# A minibinder against a DUF1877 family protein

A tyrosine at the very end of the target chain marks this site, lying against two helices of the binder. The target is a DUF1877 family protein from Streptomycetaceae, possibly a single domain of it, and the binder is a helical minibinder of 83 residues.

Target sequence: MSVSFFWRRTSADTISSLSPQELLALVPYWQEQQDVWDAGLVMGVTFHCSVLDRVLGAACADQSAAELAVYGGEPRRDLWTSPDGEVKEYTVVTVLTPESVAAVAEALSEAPYEPWSLADPRRVAEVVSELGFSTEWDDEWARSVIDDLHRLRAFYGTAAKAGDAMVKYLSY

Starting binder: SFISELYRYYYEIIAVPAVTGDKESAYKLISKIEDEDVRDILKEAFDKALEENGGEATDENFKDIARDFLIYAEDLAEEYLKQ

Predicted structure:
Amino acid sequence: MSVSFFWRRTSADTISSLSPQELLALVPYWQEQQDVWDAGLVMGVTFHCSVLDRVLGAACADQSAAELAVYGGEPRRDLWTSPDGEVKEYTVVTVLTPESVAAVAEALSEAPYEPWSLADPRRVAEVVSELGFSTEWDDEWARSVIDDLHRLRAFYGTAAKAGDAMVKYLSY
Amino acid sequence: SFISELYRYYYEIIAVPAVTGDKESAYKLISKIEDEDVRDILKEAFDKALEENGGEATDENFKDIARDFLIYAEDLAEEYLKQ
């Protein structure tokens, strides 16, 4: 089963005026809408998303901002009809206001470099083990996680400078 | 906040077992949650999702279990917040 997580930069007006399905349509998958990717409007990660969430929760001094960086945010919900005809409500995407994006960007910029930039494999390996991954941790995993942490810090920094809101989507 | 913390657990509980293939790890992750109310909500949601999908998590049905889990967890969380 493939798991991916995406961040899509957008405007405050967009997150307040579009439906949940219209917001989802702004988030391209890996080989979609290359112009959007090339413009720097989207970031994506593969299976590491829970590792990133855990590391940021441990690294950031501002816990309320750290909670928003990956999984947190305001849900945007739509209806789903089950095979037996029951109608249920589900979260399509989560969003962040420009104010929340700025708070996350500041928290990420203030985090100590050592957990992020020094690639301390023991810290990341502990998170991986706590999450229950069955594969042995290796240097490629450690570097991929560290690279994604650096990418995310830069991505949020750019979004905050632009005054952007954010749409976030877990693909599974 | 409470709701933001719940969403962090929602997605972790689905994403990690999906990657590892160890579907029982969902219960291990839930059991480690210190907040009793959050833990109880998420356990009830996962129990319901599993029951609705034949009582056993497999590679073939885990996407359906994940969908139902998230729906049930959101419903239970909303009921909790109305108290």

Every structure and outcome here comes from computation, and none from an assay. Each trial makes substitutions in the incumbent, the best binder so far, and is compared with it. Residues belong to the binder unless identified as the target's.

## Trial 1

The substitution is A to Q at position 66, in helix 4, where alanine rests against target Y172. Scoring it suggests far poorer binding. The variant cannot be placed on the target with confidence. Glutamine probably needs more room than the tyrosine ring leaves.

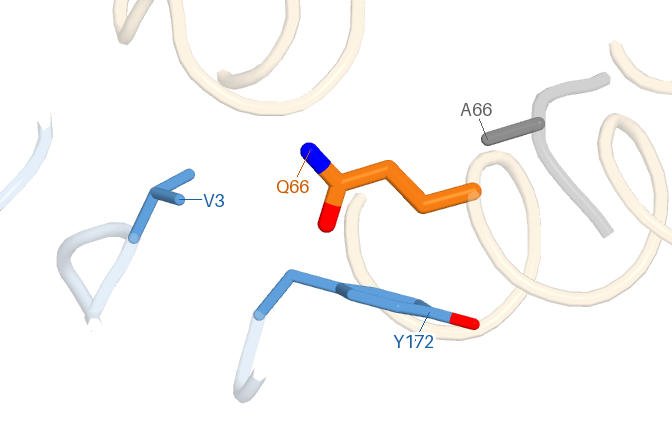
A to Q at position 66, with the old side chain gray, the new one orange, and target V3 and Y172 blue. The close-ups each come from a single predicted structure, whose polar contacts are dashed; the text follows the consensus of the predictions, so the two can differ.

## Trial 2

Logged: A to L at position 15, in helix 1, where alanine grazes target V3, S50 and Y71. Predicted affinity worsens sharply, and no reliable complex emerges. The light contacts of A15 may reflect a gap too narrow for leucine.

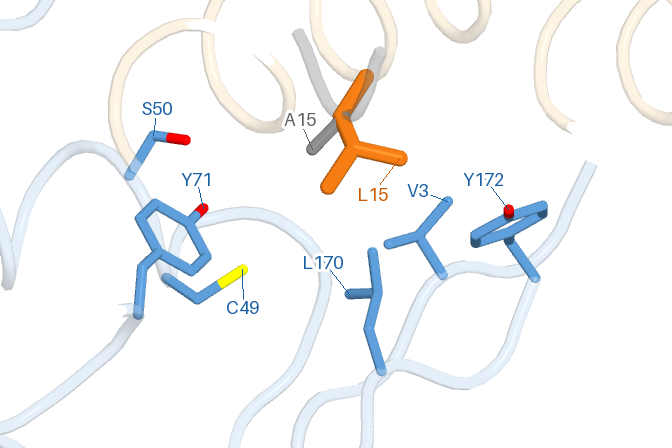
A to L at position 15, among target V3, S50, Y71 and L170.

## Trial 3

This trial combines A to K at position 18, L to V at position 29 and F to Y at position 62. A18 and F62 both contact target M1, while L29, in helix 2, meets target L131. Modeling suggests much looser binding than the incumbent's. With the placement uncertain, contacts cannot show which substitution is responsible.

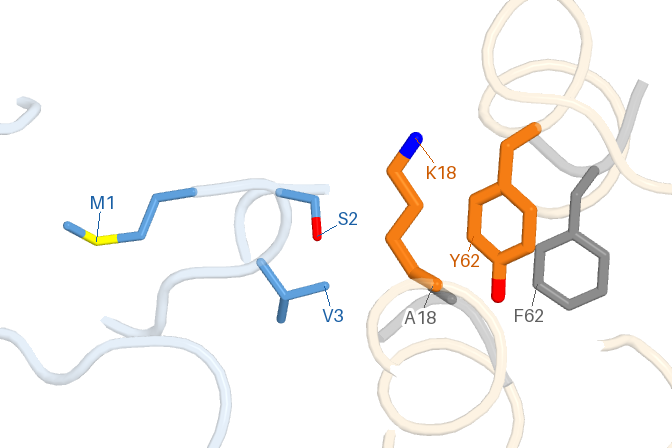
A to K at position 18 and F to Y at position 62, near target M1, S2 and V3.

## Trial 4

The substitutions are Y to D at position 7, T to M at position 20 and E to I at position 74. Y7 touches target P75 and hydrogen-bonds to target R77, and T20 meets target F133. E74 forms a salt bridge with target R77 and hydrogen bonds with target T91.

As a result of these substitutions, much predicted affinity is lost, and no dependable pose remains. Isoleucine cannot make the polar bonds of E74, a plausible cause that this trial does not isolate.

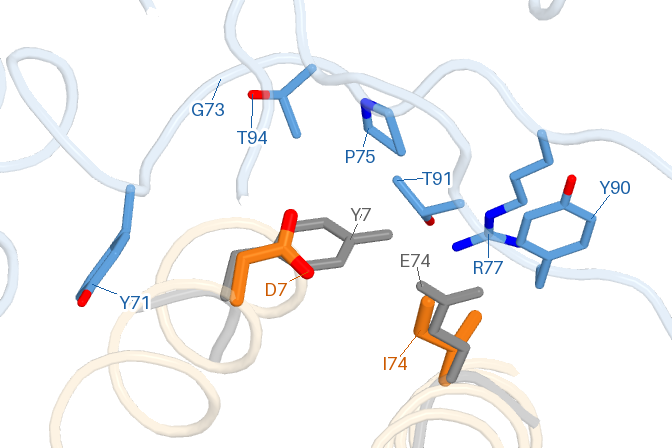
E to I at position 74 and Y to D at position 7, laid onto the earlier pose beside target P75, R77 and T91.

## Trial 5

S to R at position 4 accompanies Y to H at position 11 and K to E at position 63. S4 skims target E67, G72 and G73, and Y11 lies against target Y71 and L170. K63 contacts target M1 and Y172, hydrogen-bonding to the latter's backbone.

The computed binding verdict: worsened. R4 gains a salt bridge to target D53 and H11 a hydrogen bond to the backbone of target F47, while E63 keeps only its packing against target Y172. Partly burying a polar histidine, or bringing an acid near the target's chain end, may outweigh the added bonds.

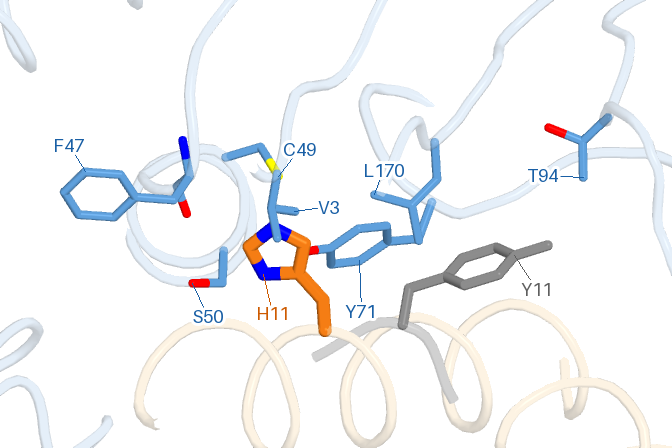
Y to H at position 11, with target V3, F47, C49, Y71 and L170.

## Trial 6

The substitutions are V to T at position 19, T to Q at position 20 and Y to F at position 72. V19 nestles among target V3, F47 and F133, T20 touches target F133, and Y72 brushes target K88.

Scoring the set suggests essentially unchanged binding, so the incumbent stays. T19 retains only target F47, Q20 adds hydrogen bonds to the backbone of target G132 and S134, and F72 has no stable contact. The new bonds may offset the lost hydrophobic packing.

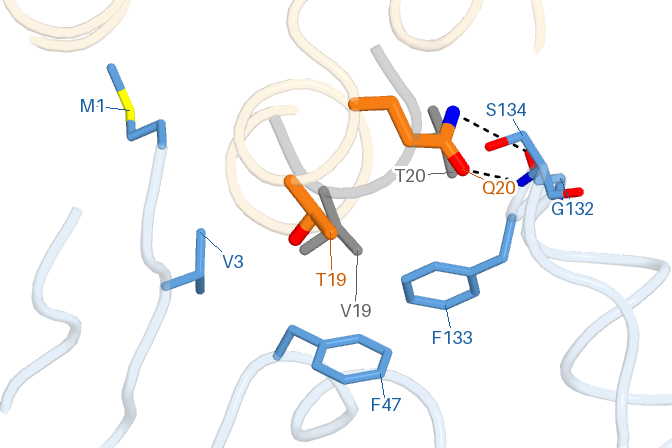
V to T at position 19 and T to Q at position 20, near target F47, G132, F133 and S134.

## Trial 7

Logged: R to I at position 8, A to T at position 18 and L to I at position 70. R8 forms a salt bridge with target D53 and leans on target E67. A18 meets target M1, and L70 just reaches target Y172.

Predicted affinity falls steeply, leaving no trustworthy pose. The lost salt bridge is one suspect. All three new residues are also beta-branched, which helices tend to disfavor.

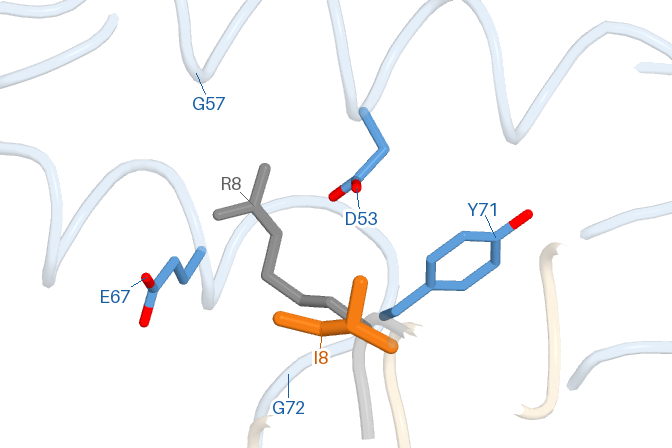
R to I at position 8, beside target D53, E67 and Y71.

## Trial 8

A to K at position 18 comes with S to N at position 25 and E to D at position 60. A18 touches target M1, while S25 in helix 2 and E60 in a loop have no lasting target contact.

The modeled complex suggests tighter binding, and this variant becomes the incumbent. K18 lies along target S2 and V3, N25 brushes target L131 and G132, and D60 makes no steady contact. The longer side chains at 18 and 25 may cover more of the target. Lysine at 18 is evidently tolerated here, which shifts suspicion in trial 3 toward its companions.

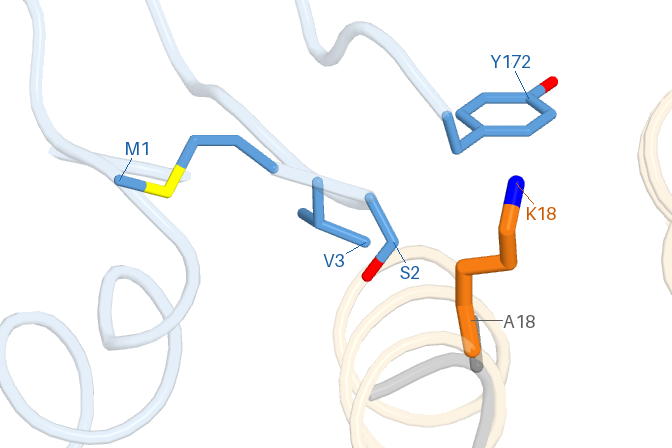
A to K at position 18, with target M1, S2, V3 and Y172.

## Trial 9

The substitutions are V to L at position 16, N to S at position 25 and F to D at position 62. V16 sits against target L131 and F133, N25 grazes target L131 and G132, and F62 currently has no steady target partner.

As a result, predicted affinity is lost. L16 keeps only target L131, S25 and D62 make no stable contact, and V19 and T20 lose target V3 and F133 respectively. Leucine may unseat this end of helix 1, or aspartate may weaken the binder's own packing.

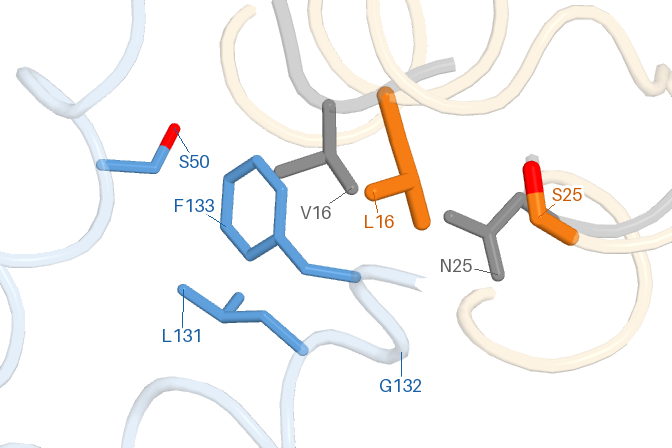
V to L at position 16 and N to S at position 25, near target L131, G132 and F133.

## Trial 10

Helix 4 receives K to R at position 63, R to Y at position 67 and I to L at position 71. K63 contacts target Y172, R67 contacts target W80, and I71 spans target W80, K88 and Y90.

The predicted binding verdict: greatly worsened. The complex is too uncertain to read. The surface around target W80 may be sensitive to side-chain shape, but no single substitution can be blamed.

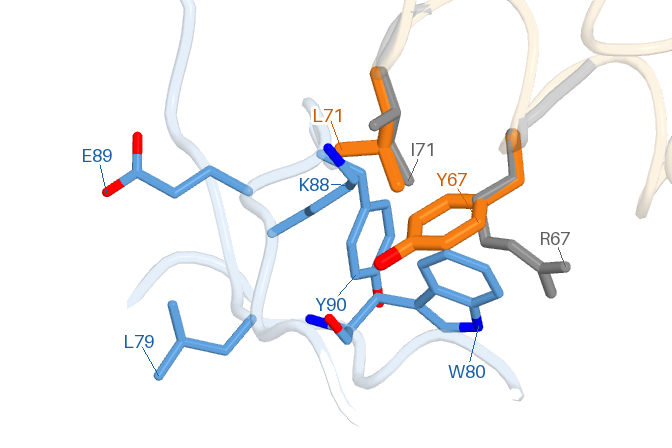
I to L at position 71 and R to Y at position 67, laid onto the earlier pose by target W80, K88 and Y90.

## Trial 11

The substitution is I to A at position 14, where isoleucine presses against target Y172. Scoring it suggests poorer binding. A14 still touches that tyrosine, and Y10 and K63 gain hydrogen bonds to it. However, R8, Y11 and V19 lose contact with target Y71, T94 and V3 respectively, so the bulk of isoleucine probably helps seat helix 1.

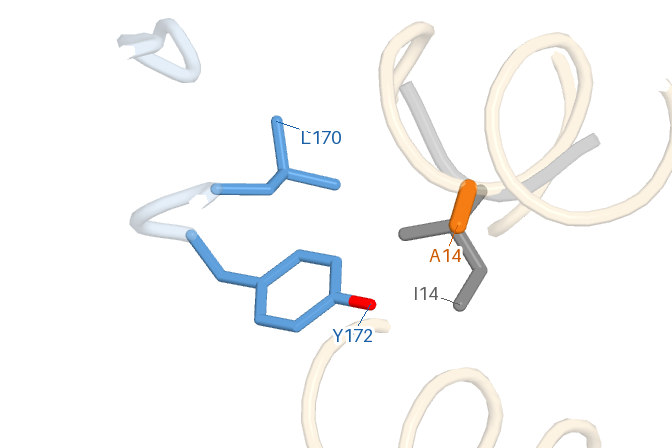
I to A at position 14, beside target L170 and Y172.

## Trial 12

Logged: S to Q at position 4, P to L at position 17 and K to I at position 18. S4 skims target E67 and L68, P17 has no steady target contact, and K18 lies along target S2 and V3.

Predicted affinity improves, and all three pass into the new incumbent. Q4 hydrogen-bonds to the backbone of target G73, and I18 fits against target M1, V3 and Y172, a largely nonpolar cluster that should suit it. L17 makes no stable contact, though removing proline may regularize helix 1. The credit cannot be divided.

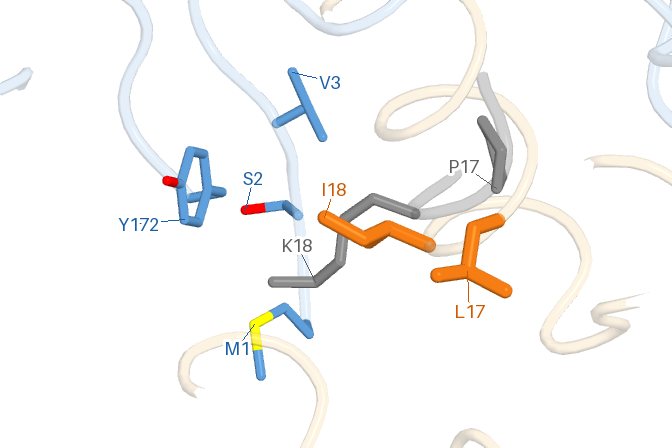
K to I at position 18 and P to L at position 17, with target M1, V3 and Y172.

## Trial 13

This trial makes R to F at position 8, I to V at position 18 and V to R at position 19. R8 forms salt bridges with target D53 and E67, I18 touches target M1, V3 and Y172, and V19 meets target F47 and F133.

Modeling suggests far looser binding, with no convincing placement. Two mismatches are plausible: phenylalanine cannot pair with the acids, and arginine brings charge to a hydrophobic patch.

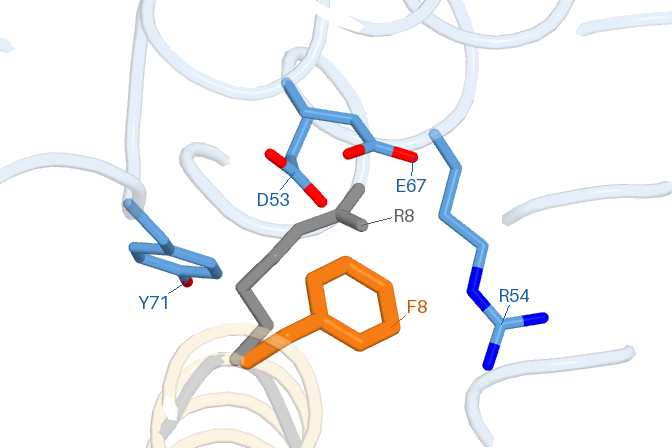
R to F at position 8, laid onto the earlier pose among target D53, R54, E67 and Y71.

## Trial 14

The substitutions are R to E at position 8, A to G at position 15 and I to M at position 18. R8 pairs with target D53 and E67, A15 brushes target V3, S50 and F133, and I18 contacts target M1, V3 and Y172.

As a result, a great deal of predicted affinity is lost. The binder adopts a different pose, with M18 against target S50 and no steady contact from E8 or G15. Repulsion between E8 and the target's acids is a likely contributor, and glycine may also loosen the helix.

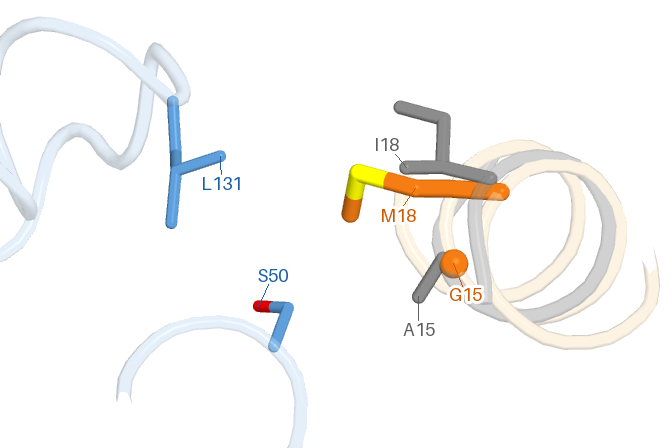
I to M at position 18 and A to G at position 15, with the old binder laid onto the new pose near target S50 and L131.

## Trial 15

The substitution is Y to L at position 11, where tyrosine lies against target Y71 and L170. The computed binding verdict: greatly improved, making this the incumbent.

L11 keeps both partners. Nearby, I3 gains packing against target P75 and R77, and Q4 against target G73, although R67 leaves target W80. A smaller, fully nonpolar side chain probably fits this hydrophobic spot better and lets the start of helix 1 settle closer.

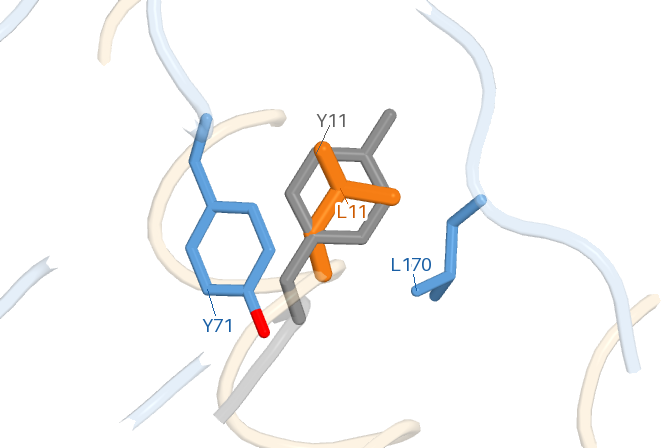
Y to L at position 11, with target Y71 and L170.

## Trial 16

Q to S at position 4 joins L to Y at position 11 and N to S at position 25. Q4 and N25 hydrogen-bond to the backbone of target G73 and G132 respectively, and L11 contacts target Y71 and L170.

Scoring the set suggests far poorer binding. Both serines merely graze the target. Y11 keeps the same partners and Y7 gains hydrogen bonds, but I3 loses target P75 and R77. This fits the preference for leucine seen in trial 15, and the lost backbone bonds may add to the cost.

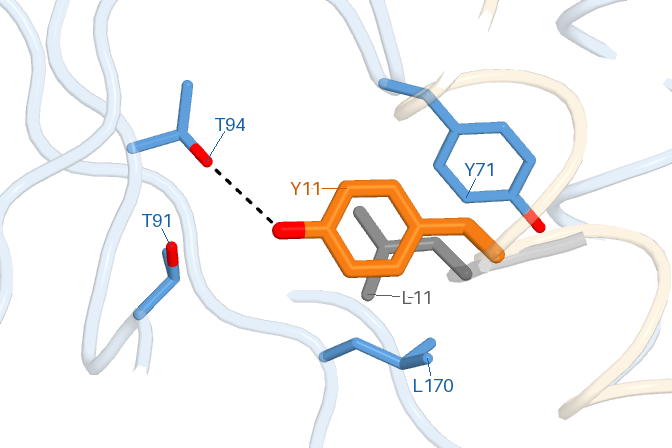
L to Y at position 11, among target Y71, T91, T94 and L170.

## Trial 17

Logged: Y to K at position 7, N to R at position 25 and E to N at position 74. Y7 rests on target T91 and T94, N25 bonds to target G132, and E74 engages target R77, Y90 and T91.

Predicted affinity worsens severely, and the pose is unresolved. Removing an acid while adding lysine near target R77 could turn attraction into repulsion, though the individual effects are unknown.

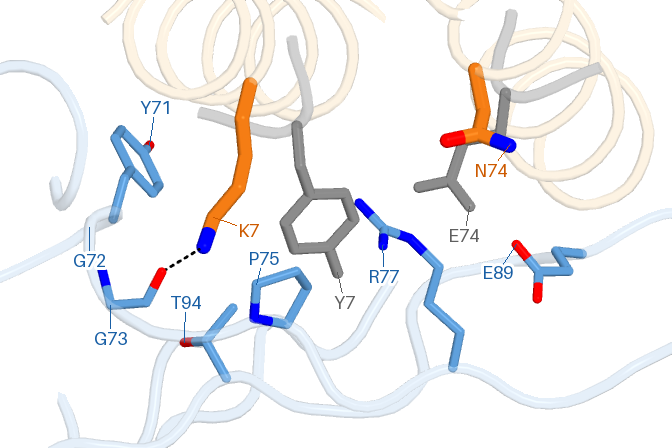
Y to K at position 7 and E to N at position 74, laid onto the earlier pose near target P75, R77 and T94.

## Trial 18

The substitution is L to Q at position 29, where leucine contacts target L131. The modeled complex suggests about the same binding, so the incumbent stays. Q29 keeps that contact and hydrogen-bonds to target R54 and the backbone of target E130, while V16 loses target L131. The polar gains may only repay the lost packing and the cost of shedding water.

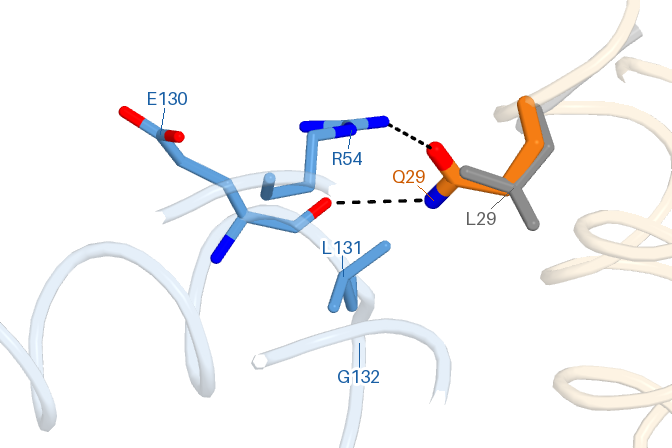
L to Q at position 29, beside target R54, E130 and L131.

## The resulting design

The best design is the variant from trial 15, predicted to bind far better than the start. It carries N25 and D60 from trial 8, Q4, L17 and I18 from trial 12, and L11 from trial 15.

Final binder: SFIQELYRYYLEIIAVLIVTGDKENAYKLISKIEDEDVRDILKEAFDKALEENGGEATDDNFKDIARDFLIYAEDLAEEYLKQ

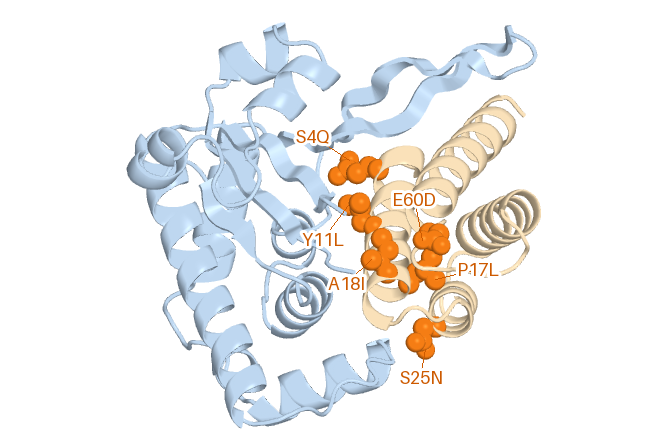
The whole final complex, with the target pale blue, the binder pale orange, and side chains that differ from the start as orange spheres.

## What this target wants

The predictions favor a closely fitted hydrophobic face on helix 1. The clearest gain is leucine over tyrosine at position 11, against target Y71 and L170. Single substitutions also favor isoleucine over alanine at 14, and alanine over the larger residues tried at 15 and 66. I18 suits target M1, V3 and Y172, though it is never tested alone, while V16, V19 and T20 cover the patch around target F47, L131 and F133.

Around this face, the favored designs match charges: R8 with target D53, E12 with target R54, and E74 with target R77. Q4 and N25 offer amides to the backbone of target loops, and I71 rests on target W80. Position 29 accepts leucine or glutamine.

The predictions argue against added bulk at 15 or 66 and against trimming position 14 to alanine. Every variant that replaces R8, or Y7 together with E74, also fares far worse, although other substitutions always come along. Extra hydrogen bonds bring no predicted gain in trials 5, 6, 11 and 18, where packing is lost alongside them, so they are best added where the nonpolar fit is preserved.